# Designing a minibinder against DNA polymerase III subunit chi

The target is DNA polymerase III subunit chi from Chlamydiota, or possibly one domain of it.

Target sequence: MVLLYPGKRKLISLKNNNKVVFFQIRAIKEKLIKLIQTAIYHFEKKENLLIYVQDDAALKFVDELLWKTPKEGFLPHIIADENTSDFIVITKSKNNLNKAKYLFNLSLDLVDFDPSYKVIYDFDDYTTEIKQQKSKKRFEIYRNAGFKIESY

Starting binder sequence: MAEEVIRVAKELGFELDEEEEEFLRELFANPKTEKGKRFKEALEYALERVEEALANPKLSEKLKENYINSFQKYLRDLFTVWKKEKEEEEKQ

A model of the two together, with the target as the first chain:
Amino acid sequence: MVLLYPGKRKLISLKNNNKVVFFQIRAIKEKLIKLIQTAIYHFEKKENLLIYVQDDAALKFVDELLWKTPKEGFLPHIIADENTSDFIVITKSKNNLNKAKYLFNLSLDLVDFDPSYKVIYDFDDYTTEIKQQKSKKRFEIYRNAGFKIESY
Amino acid sequence: MAEEVIRVAKELGFELDEEEEEFLRELFANPKTEKGKRFKEALEYALERVEEALANPKLSEKLKENYINSFQKYLRDLFTVWKKEKEEEEKQ
């Protein structure tokens, strides 16, 4: 898929600034640790982060998790399905509700996210075979969309 | 800023005793530690967000409720941490 911006198509392609951080995880707890660390990092820098979840159960779980953050700091955040200006937003909406440059994908969905995100955080999930296969499919979607993929 | 937090909490139906009100005043006047400074900053942010949400007629009632719940949960968790720390100090 080719990104089309008026008068800037060639420059965007040459810069290759948009990337996906693909965390390798073998336990659900590792996924949650990466979420908390990433959310704290962006909140402290006052950088908007959108946390995408697939259903209401995940939405409630992440909300509770962020309230139970270690003693060093609670993370102010909001659950939203409409536009807001908050730093940390948890949503089921595919729309960029808080004009974030950073997206944390906690879903298993095969979503073709807006290429304007500077960084997308996602997982190479080895906790089950089904999740691993979905991670492979998301990798291909990101690669075909032109993201630079960095695995960790 | 403590008085604004106290006023808004009461308007939203969050019960505050005298000890909790005094803790908030102390936190805002002299947070003492880096942890206290972070609590103060986050509470200021949460207060601003809930006040803006309640003043915005275009926000859905669901989103306004989410801001109210977020603010109340922050206060609840803050007091839980503070009361635990106070109990530990009294044992020394």

All structures and outcomes here are a model's predictions, plausible but never measured.

1. What happens when E41T and R49I remove two charges from the binder's third helix? The variant comes out far behind the starting design in the prediction. Binder Glu41 only grazes target Lys46, but Arg49 makes a hydrogen bond to target Ser85 and a salt bridge with Asp86. Isoleucine can do neither, which may be the larger cost, though the variant cannot be placed reliably on the target. The starting sequence remains the working design.

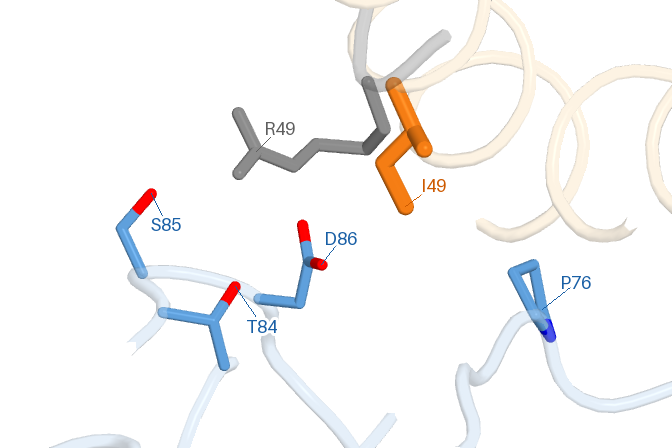
R49I is shown with target Pro76, Thr84, Ser85 and Asp86, with the old side chain gray, the new one orange and the target's residues blue. In every panel, a dashed line is a polar contact in that particular model; a bond that most other predictions lack is treated as absent in the text.

2. How does the binder fare with R49A, paired with L78F in its fourth helix? It scores below the working design, and its position on the target is uncertain. Binder Leu78 only brushes target Phe74, so it has little contact to lose. The likelier problem is that alanine gives up the polar links from Arg49 to the target's Ser85 and Asp86.

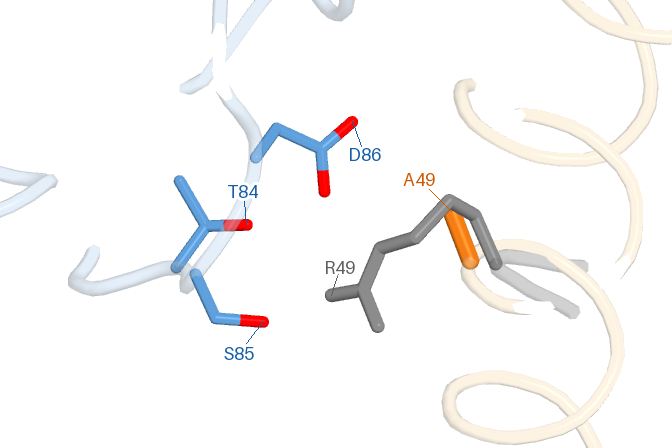
R49A is shown beside target Thr84, Ser85 and Asp86.

3. What about R38Q in the third helix with Y74F in the fourth? Together they are computed to be strongly unfavorable. Binder Arg38 hydrogen-bonds to the backbone of target Glu72, and binder Tyr74 rests against target Trp67 and Phe74. One swap removes a charge and the other a hydroxyl, but with no dependable structure for the variant, their effects cannot be separated.

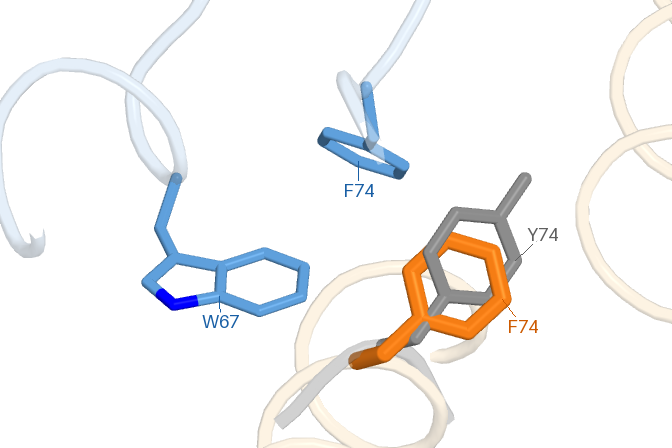
Y74F is shown with target Trp67 and Phe74, with the variant laid onto the earlier design's pose.

4. Do Y67Q and K73R, both in the fourth helix, help or hurt? They are predicted to destabilize the complex, and no clear arrangement emerges. Binder Tyr67 lies against target Ile78 and hydrogen-bonds to Thr84 and Asp86. Binder Lys73 touches target Trp67 and pairs with Asp63 and Glu64. Since arginine preserves that positive charge, the loss of the tyrosine is the more natural suspect.

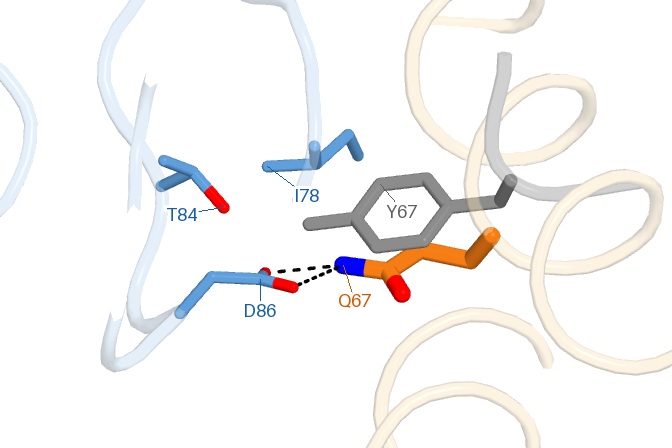
Y67Q appears with target Ile78, Thr84 and Asp86.

5. What if two acidic residues become hydrophobic, through E41F in the third helix and D77L in the fourth? This step comes out ahead in the prediction. Where binder Glu41 hardly reaches the target, Phe41 settles against target Phe43 and Lys46. Binder Leu77 keeps the aspartate's contact with target Phe74 and adds Trp67. Nonpolar side chains probably suit these aromatic surfaces better than carboxylates, which are costly to remove from water. Both swaps enter the working design.

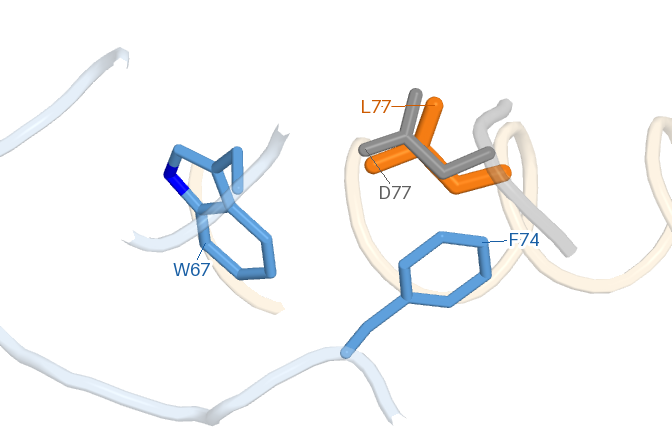
D77L is drawn next to target Trp67 and Phe74.

6. How does the new working design respond to R49E, L78G and the loop swap S60D? The variant scores far below it and has no trustworthy placement. Binder Arg49 sits against target Asp86, and Ser60 hydrogen-bonds to target Glu82, so both new acids would probably face their own charge. Glycine may also loosen the fourth helix.

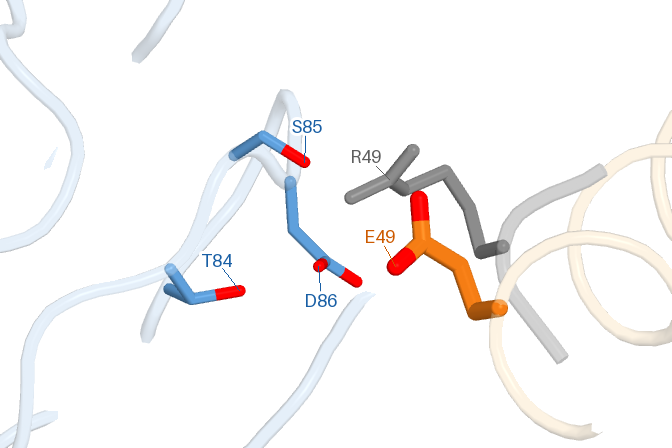
R49E is shown near target Thr84, Ser85 and Asp86.

7. What comes of replacing two fourth-helix tyrosines, with Y67R and Y74F? The pair is predicted to stabilize the complex greatly, and both are carried forward. Binder Arg67 keeps the hydrogen bond to target Thr84 and forms a salt bridge with Asp86, a plausible match for this acidic loop. Asp86 meanwhile loses its salt bridge with binder Arg49 and its hydrogen bond with Tyr45, while binder Arg38 gains a salt bridge with target Glu44. The binder's Phe74 touches target Trp67, Phe74 and Pro76, just as the tyrosine does. Y74F also appears in step 3, so a swap from a losing combination can still belong in a winning one.

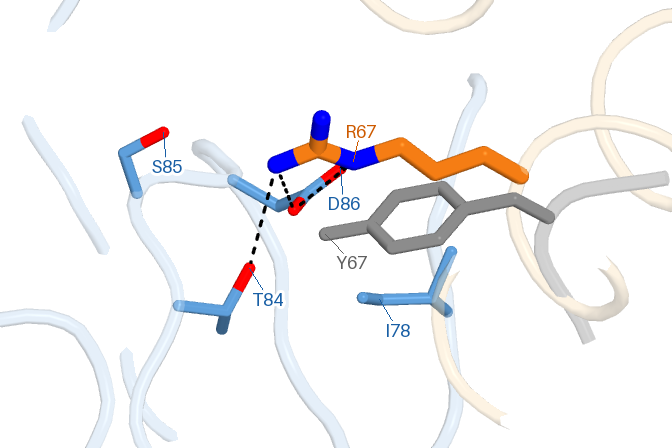
Y67R is shown among target Ile78, Thr84, Ser85 and Asp86.

8. With binder Arg67 in place, what do R49A and S60E do? They are computed to be highly unfavorable. Binder Ala49 loses the hydrogen bond to target Ser85 and scarcely reaches Asp86. In the binder's loop, Glu60 replaces a hydrogen bond to target Glu82 with a close approach of two negative charges. Either could hurt, and a new hydrogen bond from Arg67 to target Ser85 evidently does not compensate.

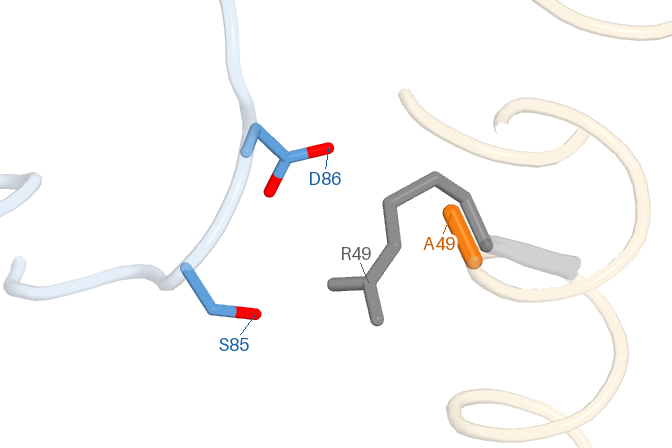
R49A appears beside target Ser85 and Asp86.

9. And if R49A comes with L63Q and R67N in the fourth helix? The prediction puts this variant far behind. Binder Gln63 gives up contact with target Thr84 but bonds to the backbone of Ile79, while binder Asn67 offers target Asp86 a hydrogen bond in place of a salt bridge. With both arginines gone, the target's acidic loop loses two positive neighbors, and neutral hydrogen bonds seem a poor substitute.

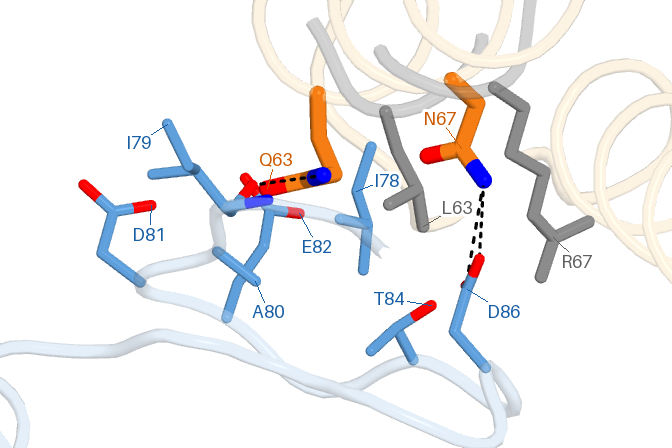
L63Q and R67N are shown with target residues including Ile78, Ile79, Glu82, Thr84 and Asp86.

10. Where do R67Q, S70R and F74V, along one face of the fourth helix, leave the binder? It scores far below the working design, with no reliable fit to inspect. Glutamine cannot keep the salt bridge to target Asp86, and valine offers less surface to target Trp67, Phe74 and Pro76. Binder Ser70 lies close enough to hydrogen-bond to the backbone of target His77, so an arginine there may lack room.

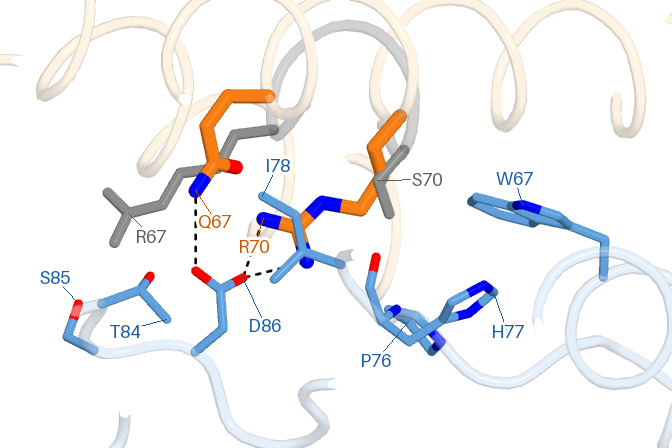
S70R and R67Q are drawn with target residues including Trp67, His77, Ile78 and Asp86.

11. What is the effect of S70E, K73Y and L77F on the same helix? They are predicted to destabilize the complex severely. Binder Ser70, Lys73 and Leu77 all lean on target Trp67, and every replacement is bulkier. Crowding around that tryptophan is a reasonable guess, but the modelled complex is too uncertain to confirm it.

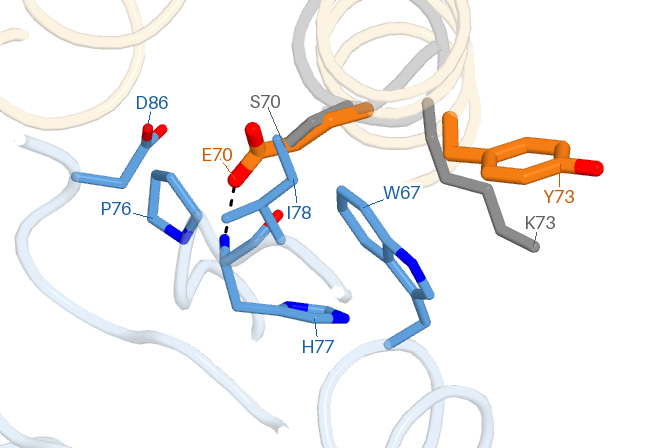
S70E and K73Y appear with target Trp67, Pro76, His77, Ile78 and Asp86.

12. How do three hydrophobic swaps, R49L, L77F and L78F, turn out? They come out far behind in the prediction, again without a well-defined complex. Leucine cannot supply Arg49's hydrogen bond to target Ser85. The binder's Leu77 and Leu78 already touch target Phe74, and two rigid rings may fit there less easily.

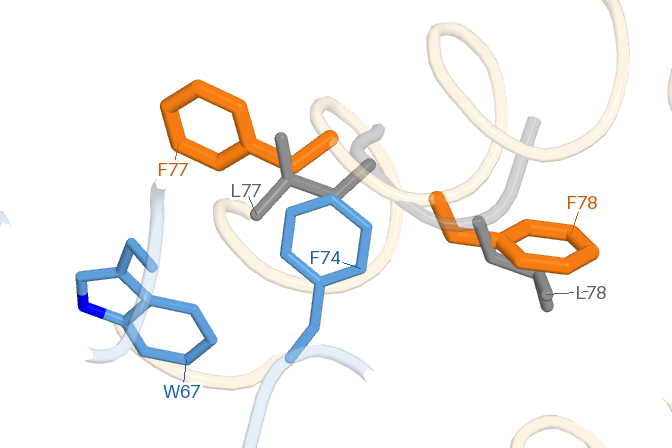
L77F and L78F are shown with target Trp67 and Phe74.

13. What follows from A46L in the third helix, with N66R and K84R in the fourth? The combination is computed to be favorable and becomes the working design. Binder Leu46 meets target Pro76 with a larger nonpolar side chain. Binder Arg66 loses the asparagine's hydrogen bond to the backbone of target Ile79 but lies along Ile78 and Ile79. Binder Arg84 forms a salt bridge with target Glu72, where lysine has no lasting contact. Any of the three could account for the gain.

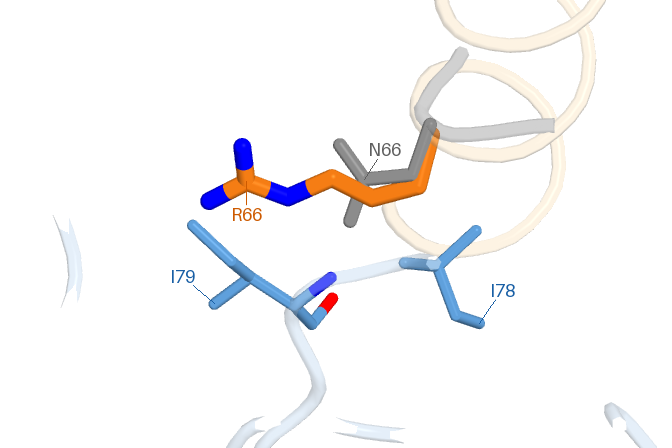
N66R is shown alongside target Ile78 and Ile79.

14. What if R84K reverses one of those swaps, joined by K62N and L78Y in the same helix? The result scores below the working design. Two salt bridges disappear, one from binder Lys62 to target Asp81 and one from binder Arg84 to target Glu72. Binder Tyr78 only skims target Phe74, as the leucine now does, so the lost charge pairs are the likelier explanation.

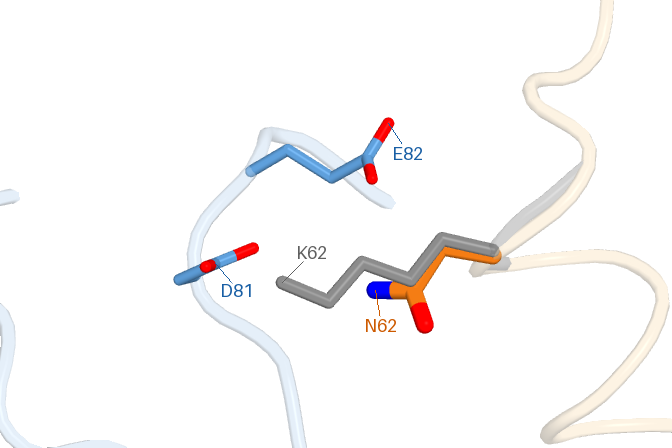
K62N is drawn near target Asp81 and Glu82.

15. How do branched side chains fare, with F39I and A42I in the third helix and R66V in the fourth? The set is computed to be very unfavorable. Binder Phe39 rests on target Glu72 and Phe74, whereas Ile39 holds no steady contact. Binder Val66 keeps target Ile78 but loses Ile79, and binder Lys35 loses its salt bridge with target Glu72. Although Ile42 adds contact with target Phe43, the shorter reach at positions 39 and 66 may outweigh it.

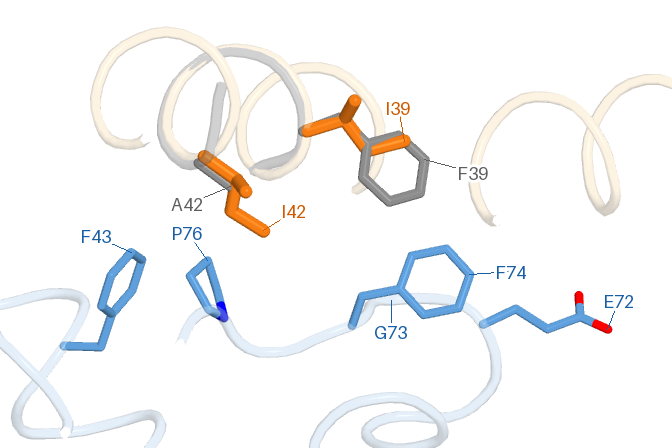
A42I and F39I appear with target Phe43, Glu72, Gly73, Phe74 and Pro76.

16. Which way do K35F in the third helix and S70T in the fourth move the design? It falls behind in the prediction. Binder Phe35 still touches target Glu72 but cannot form the lysine's salt bridge. Binder Thr70 keeps the serine's contact with target Trp67 and its hydrogen bond to the His77 backbone. That points to the lost charge, although a cost from threonine's extra methyl cannot be excluded.

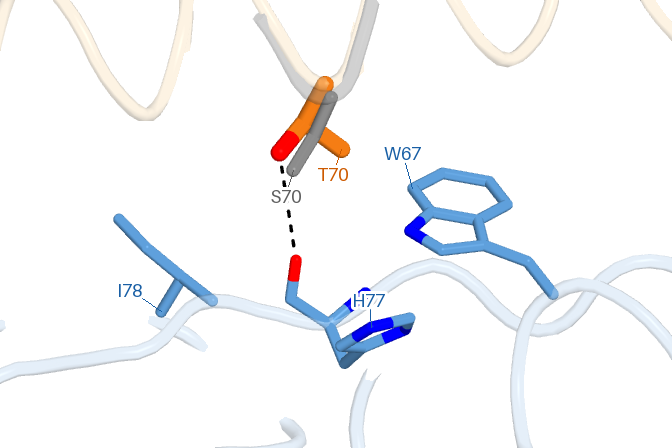
S70T is shown with target Trp67, His77 and Ile78.

17. What do Y45K and R49D do, a turn apart on the third helix? They are predicted to destabilize the complex sharply. Binder Tyr45 touches target Phe43, Pro76 and Phe87, and hydrogen-bonds to Asp86 and the Phe87 backbone. Lysine retains only the packing against Phe87. Binder Asp49 loses the bond to target Ser85 and brings a negative charge close to Asp86, so repulsion probably compounds the lost contacts.

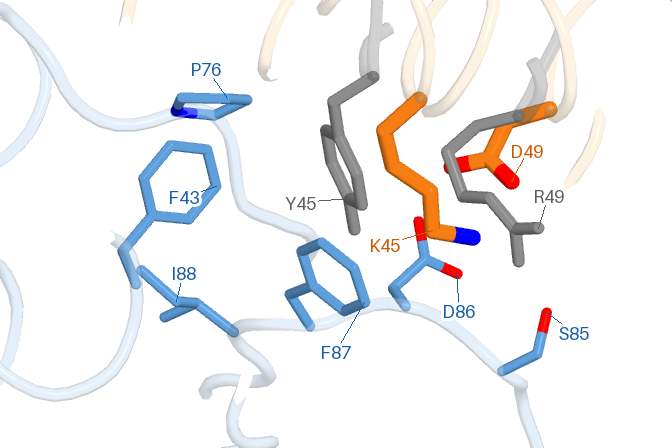
Y45K and R49D are drawn with target Phe43, Pro76, Ser85, Asp86, Phe87 and Ile88.

18. What about the neutral polar swaps A42T, R49Q and L63N? This variant scores far below the working design and cannot be positioned with confidence. Binder Ala42 and Leu63 sit against target Pro76 and Thr84 respectively, where polar groups may fit less well. Glutamine also removes Arg49's positive charge from beside target Asp86. Without new contacts to read, the cause stays open.

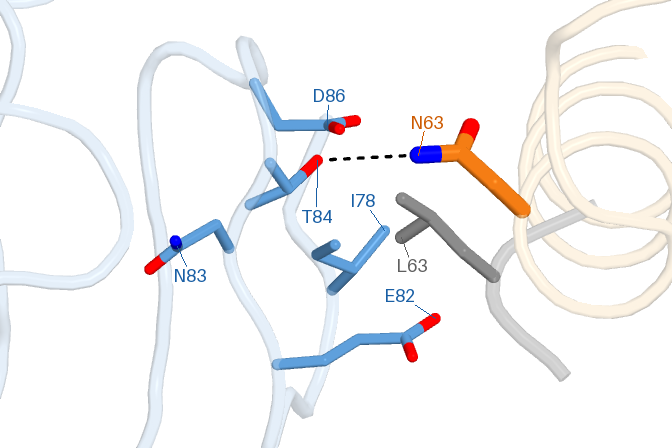
L63N appears with target Ile78, Glu82, Asn83, Thr84 and Asp86.

The best design overall is the one from step 13, carrying E41F, A46L, N66R, Y67R, Y74F, D77L and K84R. It comes out far ahead of the start in the prediction, and its interface is modelled with confidence.

Final binder sequence: MAEEVIRVAKELGFELDEEEEEFLRELFANPKTEKGKRFKFALEYLLERVEEALANPKLSEKLKERRINSFQKFLRLLFTVWKREKEEEEKQ

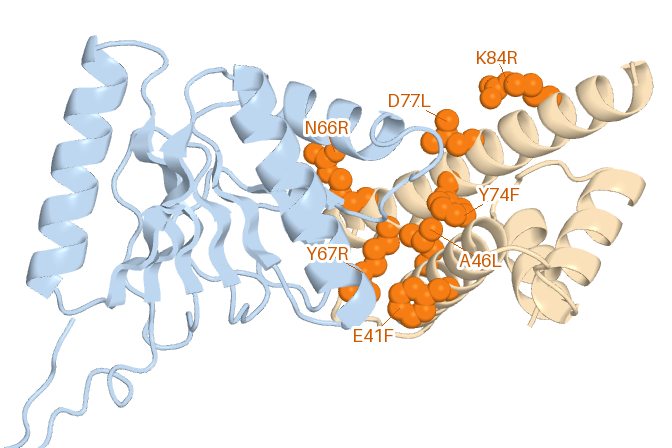
The whole final complex is shown with the target pale blue, the binder pale orange and the side chains that differ from the start as orange spheres.

What does this target want from a binder? Every step combines swaps, so the preferences at single positions are inferences. The predictions favor a nonpolar center built from the binder's third and fourth helices. Binder Phe74 and Leu77 cover target Trp67 and Phe74, with binder Phe39 and Val81 also meeting the latter. Binder Phe41 lies on target Phe43, and binder Ala42 and Leu46 on target Pro76. Tyrosine suits binder position 45, where it supplies both broad packing and hydrogen bonds.

Around that center, the predictions favor positive charges and hydrogen-bond donors facing the target's acidic loops. Binder Arg49 and Arg67 serve the stretch from target Thr84 to Asp86, Lys62 pairs with target Asp81, and Ser60 bonds to target Glu82. Binder Lys35 and Arg84 both pair with target Glu72. A long side chain at binder position 66 spans target Ile78 and Ile79, while a small serine at 70 reaches the backbone of target His77.

The predictions argue against acids at binder positions 49 and 60, against giving up the salt bridges to target Glu72 and Asp81, and, more tentatively, against larger side chains than serine at 70 or leucine at 77 and 78. Most consistently, they favor keeping binder Arg49, since every variant that replaces it comes out behind.